Nanobody variants against a ribosome hibernation promoting factor

Our target was the ribosome hibernation promoting factor from Nitrospina: MKLTVAGRKIKVTQAIEDHLHKKIKKSLHSLPDSADVQVALTVEKYRHFAEVTVKTTGYSVHAESETDDLYTAMDDAVEKAEKQLKKHKDRSKSIKIKKNTAEKDKQVS

The starting nanobody, numbered sequentially along its chain, was: QLQLVESGGGLVQAGGSMRLSCAASRNINLFLMGWHRQAPGKQRELVAKIWSNHPEYADSVKGRFTISRDNTKNTVYLQMNSLKVEDTAVYYCAAEDLETGETYWGQGTQVTVSS

This is the structural model for those sequences.
Amino acid sequence: MKLTVAGRKIKVTQAIEDHLHKKIKKSLHSLPDSADVQVALTVEKYRHFAEVTVKTTGYSVHAESETDDLYTAMDDAVEKAEKQLKKHKDRSKSIKIKKNTAEKDKQVS
Amino acid sequence: QLQLVESGGGLVQAGGSMRLSCAASRNINLFLMGWHRQAPGKQRELVAKIWSNHPEYADSVKGRFTISRDNTKNTVYLQMNSLKVEDTAVYYCAAEDLETGETYWGQGTQVTVSS
């Protein structure tokens, strides 16, 4: 898993990167090594925005959050991304099972 | 390397509308994307830029132009409404890497607004 963080109007500190690594490891622990996690941060006065994009082989998910606290925004965005990844993973498994069953039936017949 | 290809330019009457597209060769999520323009004999100027979903505009185009992006298609758009003759220029897509400060440019697309 590769994590890239960029911010506009905010300095991305080591503390921010360490926090994101820890949260992502905990919440998205099942990601393959080839996964690419991109986090875009923005600050406007007391409004804090975090946008999380997770790209894996065959699909990607996107989540965002706005709060008055940067760490809360980051945590919330990661948790939203986790929910979307679980939904896509379940749908992808169901599609593969149906496709494999159809191909097996054609071969037997 | 990041390659940018603009499309959608052409000839349009004053008061008309036009939409420009900028296709990127790879992921643009962490780039500051923008549109610039250069009229003959003038310096290239910023028209609009967008970071994440936060756009900013030059005063001369506020209320008339809208920048947007579709990261799933690696594409940035510029919707231009209420076009004026002074909007005539070559329009360039730009991508700035905020970590390195490097800027990538497209080849440009001509927009001509006739009276």

All the structures and outcomes here came from prediction, and none was measured.

1. With L32Y, in CDR1, the binder was predicted to hold the target less firmly. Its Leu32 had rested against the target's Arg8. A tyrosine ring may have been too bulky there, but the model gave no reliable placement to check that against.

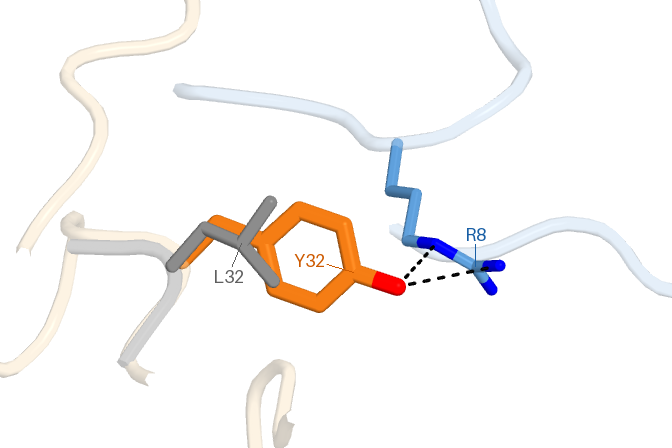
L32Y beside target Arg8, with the old side chain in gray, the new one in orange and the target's residues in blue. These views use one predicted model apiece and draw its polar contacts as dashes; the discussion ignores those that don't recur across predictions.

2. With N53R, in CDR2, the binder was expected to bind more tightly. Asn53 had made a hydrogen bond to the target's Glu64. The longer, positively charged arginine lay against that glutamate and formed a salt bridge, which plausibly explained the gain. This design became the baseline.

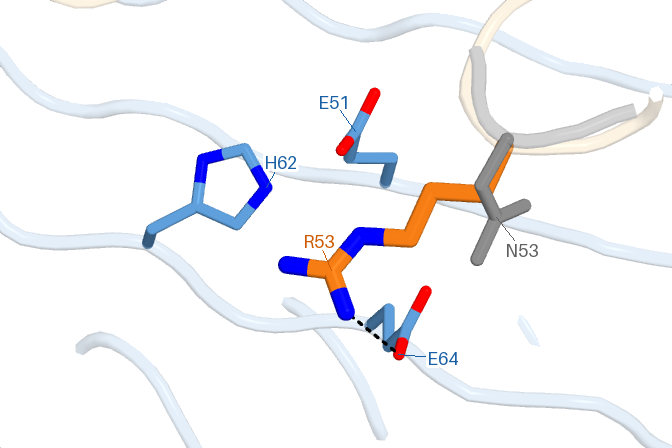
N53R with target Glu51, His62 and Glu64.

3. The computed effect of W51Q and H54I, both in CDR2, was greatly reduced engagement. The binder's Trp51 had covered target Ala6, Gly7, Arg8, Ala40 and Thr42, with hydrogen bonds to Thr42 and the Leu41 backbone. Its His54 had touched target Thr42 and Phe49. No trustworthy complex emerged. Losing the broad aromatic surface was a likely cause, though the swaps were not separated.

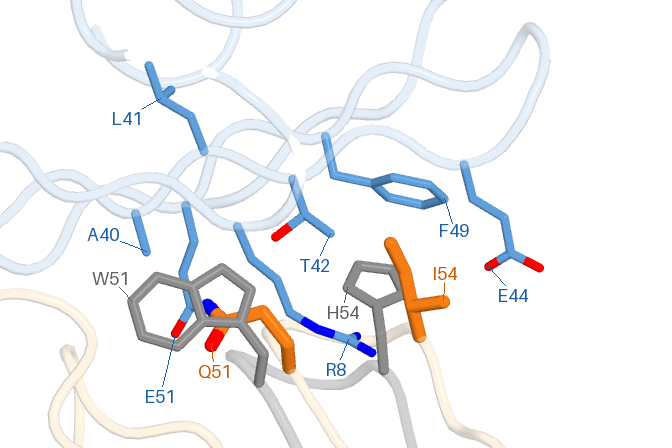
W51Q and H54I among target Arg8, Ala40, Thr42 and Phe49.

4. For L98V, in CDR3, the predicted verdict was an equivalent binder. Leu98 had leaned on the target's Arg8, whereas the shorter valine only grazed target Ala6 and Gly7. Binder Trp51 also lost its hydrogen bond to target Thr42. Neither lost contact seemed essential, but the baseline kept leucine.

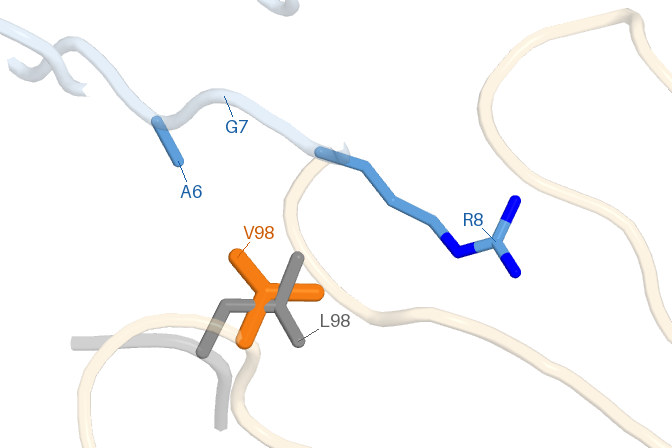
L98V near target Ala6, Gly7 and Arg8.

5. With H54S and E56D, the modelled binding outlook was negative. Serine gave up the histidine's packing against target Thr42 and Phe49 and merely brushed Arg8. The binder's Glu56 had formed salt bridges to target Arg8 and Lys9, and the shorter aspartate kept only the first. Either loss could have contributed.

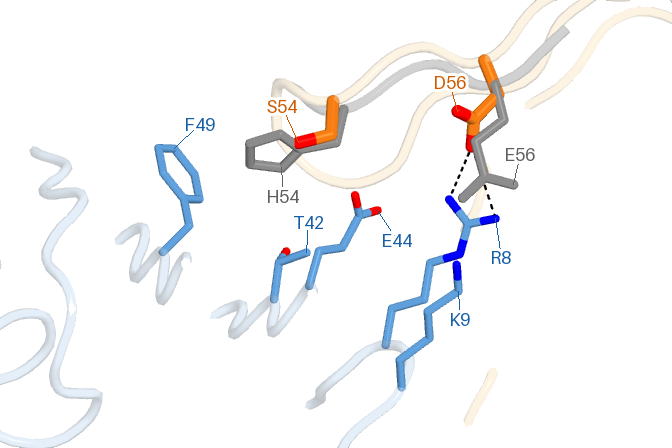
H54S and E56D with target Arg8, Lys9, Thr42 and Phe49.

6. With E56Y, the binder was predicted to hold the target far less firmly, and it could not be placed with confidence. Tyrosine removed the negative charge that had paired with target Arg8 and Lys9, suggesting that this basic patch favored an acidic partner over a bulky neutral ring.

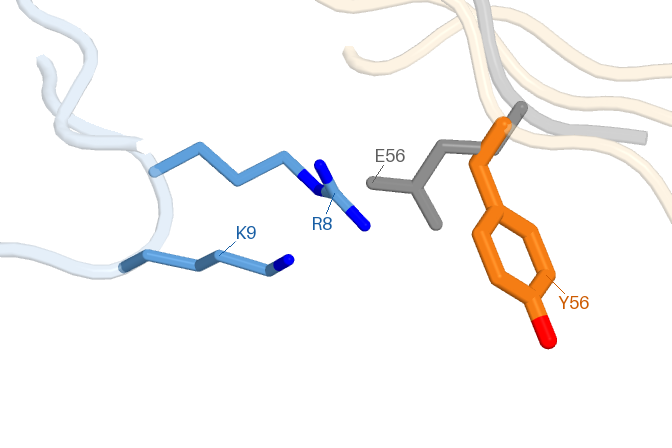
E56Y beside target Arg8 and Lys9.

7. With L30G and E56D, the binder was expected to bind much less tightly. Leu30, in CDR1, had nestled among the target's strand residues Thr4, Ala6, Gln38 and Ala40. Glycine left no side chain to fill that space, while aspartate shortened the acid facing target Arg8 and Lys9. The resulting geometry was uncertain, so lost packing remained only a plausible explanation.

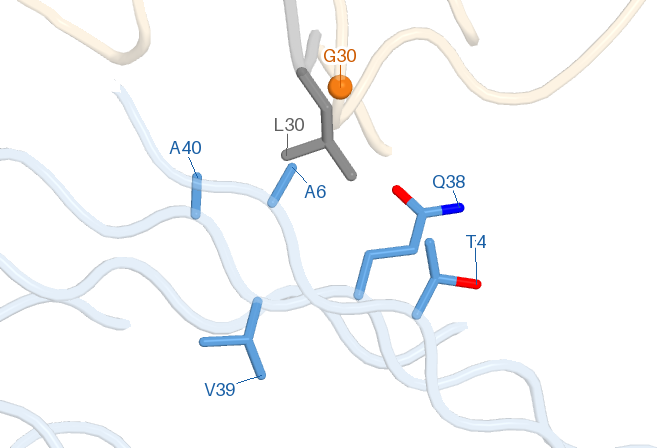
L30G with target Thr4, Ala6, Gln38 and Ala40.

8. Together, L30M and L98Y sharply reduced computed engagement relative to the baseline. They replaced the leucine lying on target Thr4, Ala6, Gln38 and Ala40 and the one beside target Arg8. Flexible methionine or bulky tyrosine might have fitted poorly, but no dependable structure was available to tell us which.

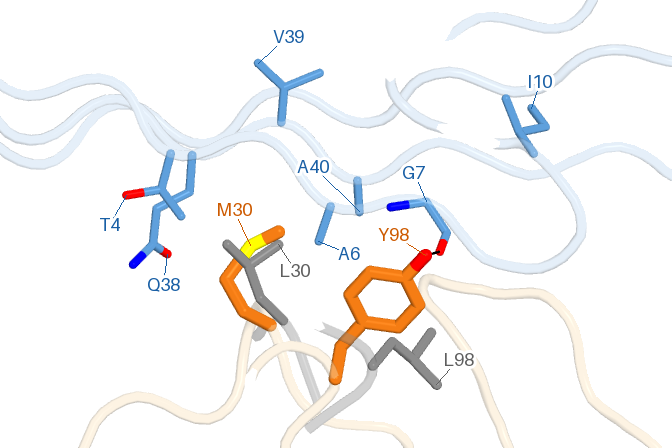
L30M and L98Y near target Thr4, Ala6, Gly7, Gln38 and Ala40.

9. For R53G, the predicted verdict was an impaired binder. The arginine's packing and salt bridge with target Glu64 disappeared, and glycine made no lasting contact in their place. Glycine may also have loosened the CDR2 loop.

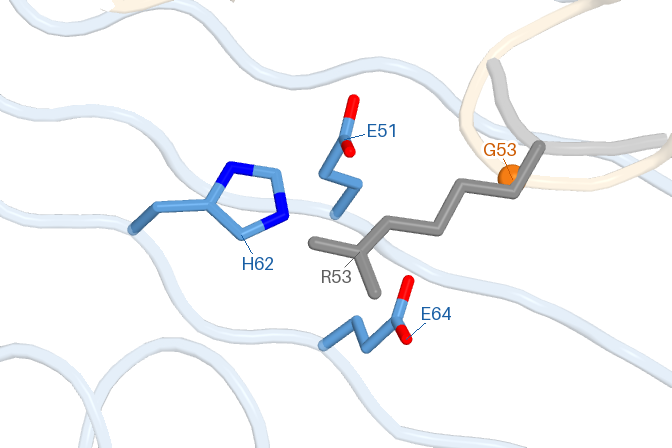
R53G with target Glu51, His62 and Glu64.

10. For E99R, in CDR3, the modelled binding outlook was positive. Glu99 had made no consistent contact, whereas arginine lay across target Thr4 and Ala6. No salt bridge appeared, so the benefit may have come from packing by arginine's long side chain. The swap joined N53R in the baseline.

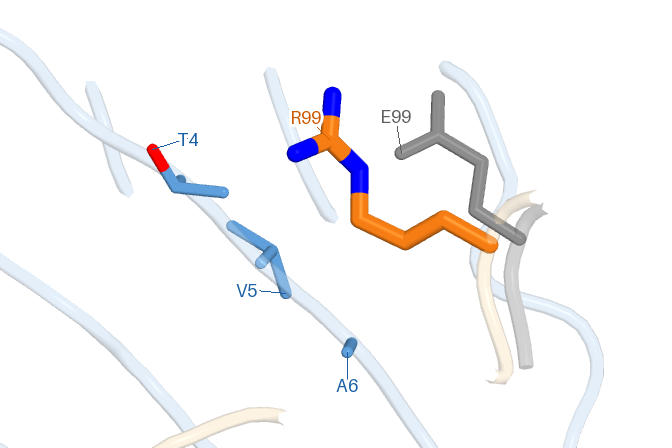
E99R beside target Thr4, Val5 and Ala6.

11. With N29G, in CDR1, the binder was predicted to grip the target less firmly. Asn29 had both packed against target Gln38 and hydrogen-bonded to it, while glycine offered only a backbone hydrogen bond. The binder's Asn27 gained a hydrogen bond to target Asp36 and packing against Gln38 and Lys55, apparently too little to compensate.

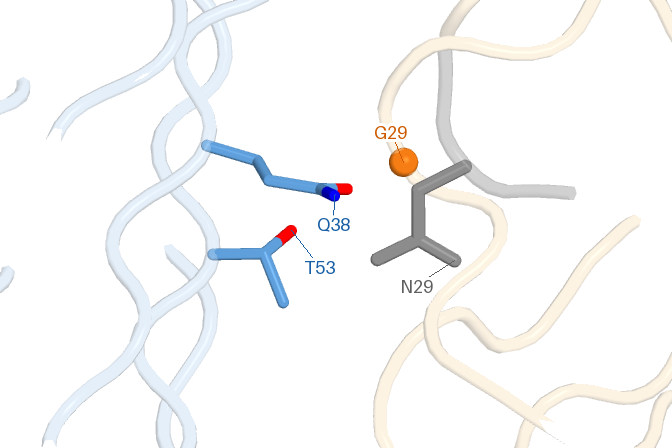
N29G near target Gln38 and Thr53.

12. With E56D alone, the binder was expected to bind about as tightly. Aspartate kept the salt bridge to target Arg8 and lost the one to Lys9, which therefore looked dispensable. Although the baseline had since changed, this pointed to H54S and L30G as the likelier costs in designs 5 and 7. The baseline retained Glu56.

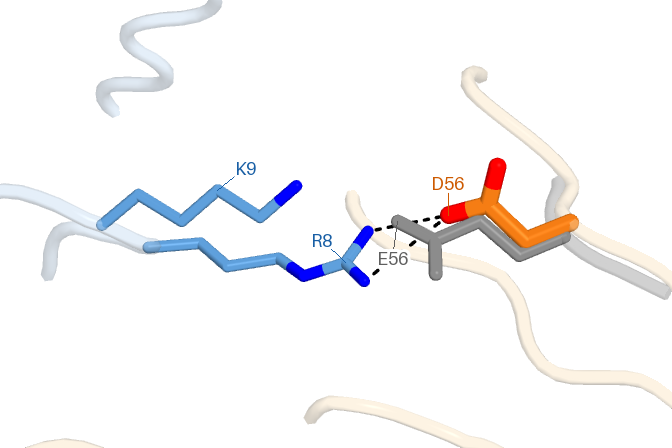
E56D beside target Arg8 and Lys9.

13. The computed effect of N29Q was reduced engagement. Glutamine, one methylene longer, moved its hydrogen bond and packing from target Gln38 to Thr53, and the binder's Asn27 lost its own bond to Gln38. Keeping the amide was apparently insufficient when its reach changed.

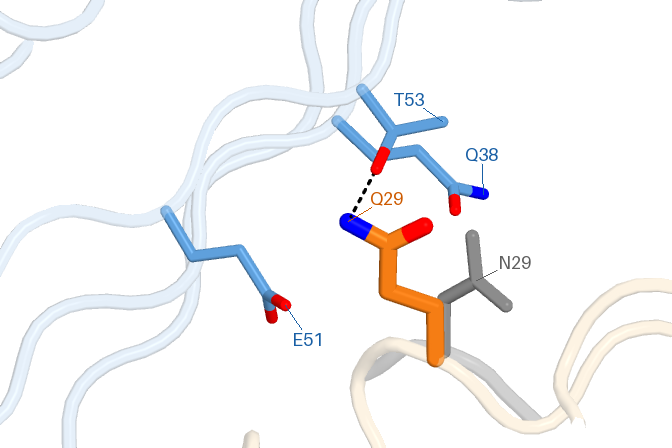
N29Q with target Gln38, Glu51 and Thr53.

14. For W51F with H54L, the predicted verdict was an improved binder. Phenylalanine still covered target Ala6, Arg8, Ala40 and Thr42, despite giving up tryptophan's hydrogen bonds and its contact with Gly7. Leucine kept target Thr42 and Phe49 and also reached Glu44, while binder Arg53 settled against Phe49. Hydrophobic fit seemed to matter more here than those hydrogen bonds, although neither swap could be credited alone. Both entered the baseline.

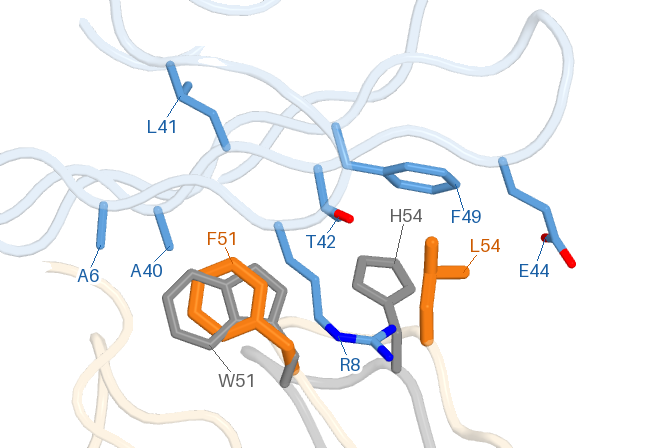
W51F and H54L among target Ala6, Arg8, Ala40, Thr42, Glu44 and Phe49.

15. With L30F and E96D, the modelled binding outlook was strongly negative. Phe30 kept the leucine's partners and added target Val39, but binder Asn27 lost its hydrogen bond to target Gln38, and binder Phe51 came off target Ala6. Neither acid at CDR3 position 96 made a stable target contact. The larger ring may have displaced its neighbors, though an indirect effect of E96D remained possible.

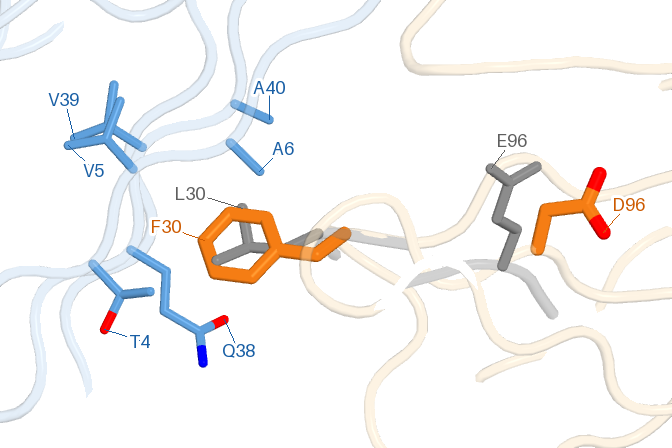
L30F and E96D with target Thr4, Ala6, Gln38, Val39 and Ala40.

16. With R53G, now on the newer baseline, the binder was predicted to hold the target less firmly. Here Arg53 had rested on target Phe49, without a steady salt bridge to Glu64. Glycine lost that packing, and binder Leu54 lost touch with target Glu44. Arginine's value thus seemed to extend beyond its charge.

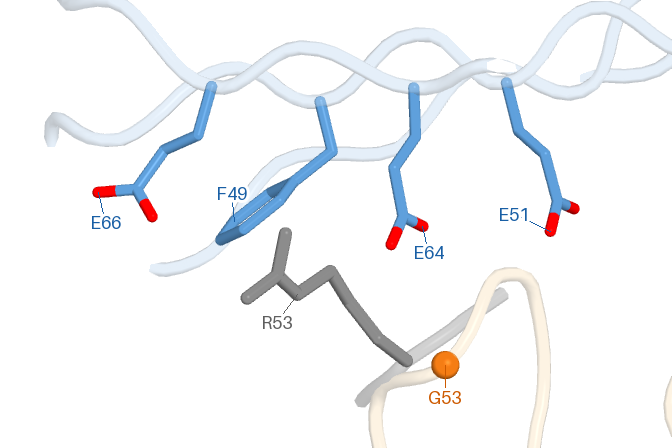
R53G near target Phe49, Glu51, Glu64 and Glu66.

17. With N29D and R99Q, the binder was expected to bind far less tightly. Asp29 kept a hydrogen bond to target Thr53 but lost the one to Gln38, perhaps because aspartate lacks asparagine's donor group. Gln99 only skimmed target Thr4 and Val5, where arginine had packed against Thr4 and Ala6, and binder Leu98 came away from target Arg8. The cost could not be divided between the swaps.

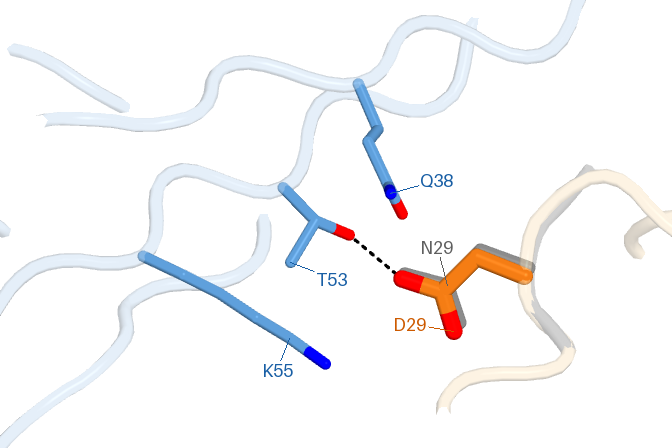
N29D with target Gln38, Thr53 and Lys55.

The best of the series was design 14, which carried W51F, N53R, H54L and E99R. It had a confidently modelled interface and was predicted to bind far better than the starting nanobody.

Its sequence was: QLQLVESGGGLVQAGGSMRLSCAASRNINLFLMGWHRQAPGKQRELVAKIFSRLPEYADSVKGRFTISRDNTKNTVYLQMNSLKVEDTAVYYCAAEDLRTGETYWGQGTQVTVSS

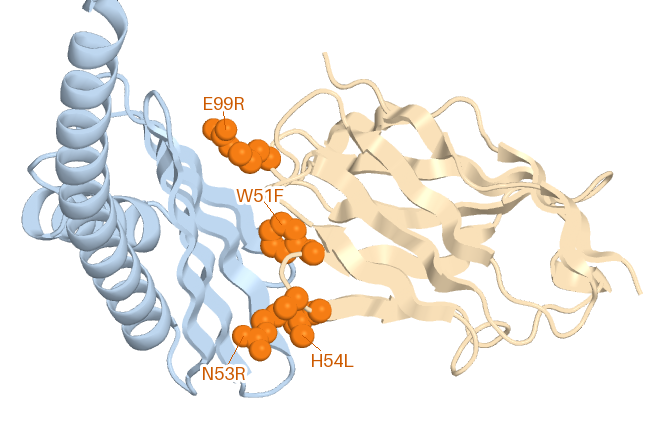
The whole final complex, with the target in pale blue, the binder in pale orange and the side chains that differ from the start as orange spheres.

So what did this target want from a binder? The predictions favored well-fitted packing across its strands: leucine at binder position 30 over target Thr4, Ala6, Gln38 and Ala40, and phenylalanine at 51 paired with leucine at 54, extending the cover to target Thr42, Glu44 and Phe49. They favored arginine at binder positions 53, near target Phe49 and Glu64, and 99, over target Thr4 and Ala6. Around the target's Arg8, they preferred the binder's Leu32 to tyrosine and accepted either acid at 56, while 98 tolerated valine. Facing target Gln38, they favored Asn29, with Asn27 hydrogen-bonding alongside it in CDR1.

They argued against glycine at binder positions 29 or 53, a longer amide at 29, and tyrosine at 32 or 56. On the less certain evidence of paired swaps, they also discouraged replacing Leu30, or putting glutamine at 51 or serine at 54.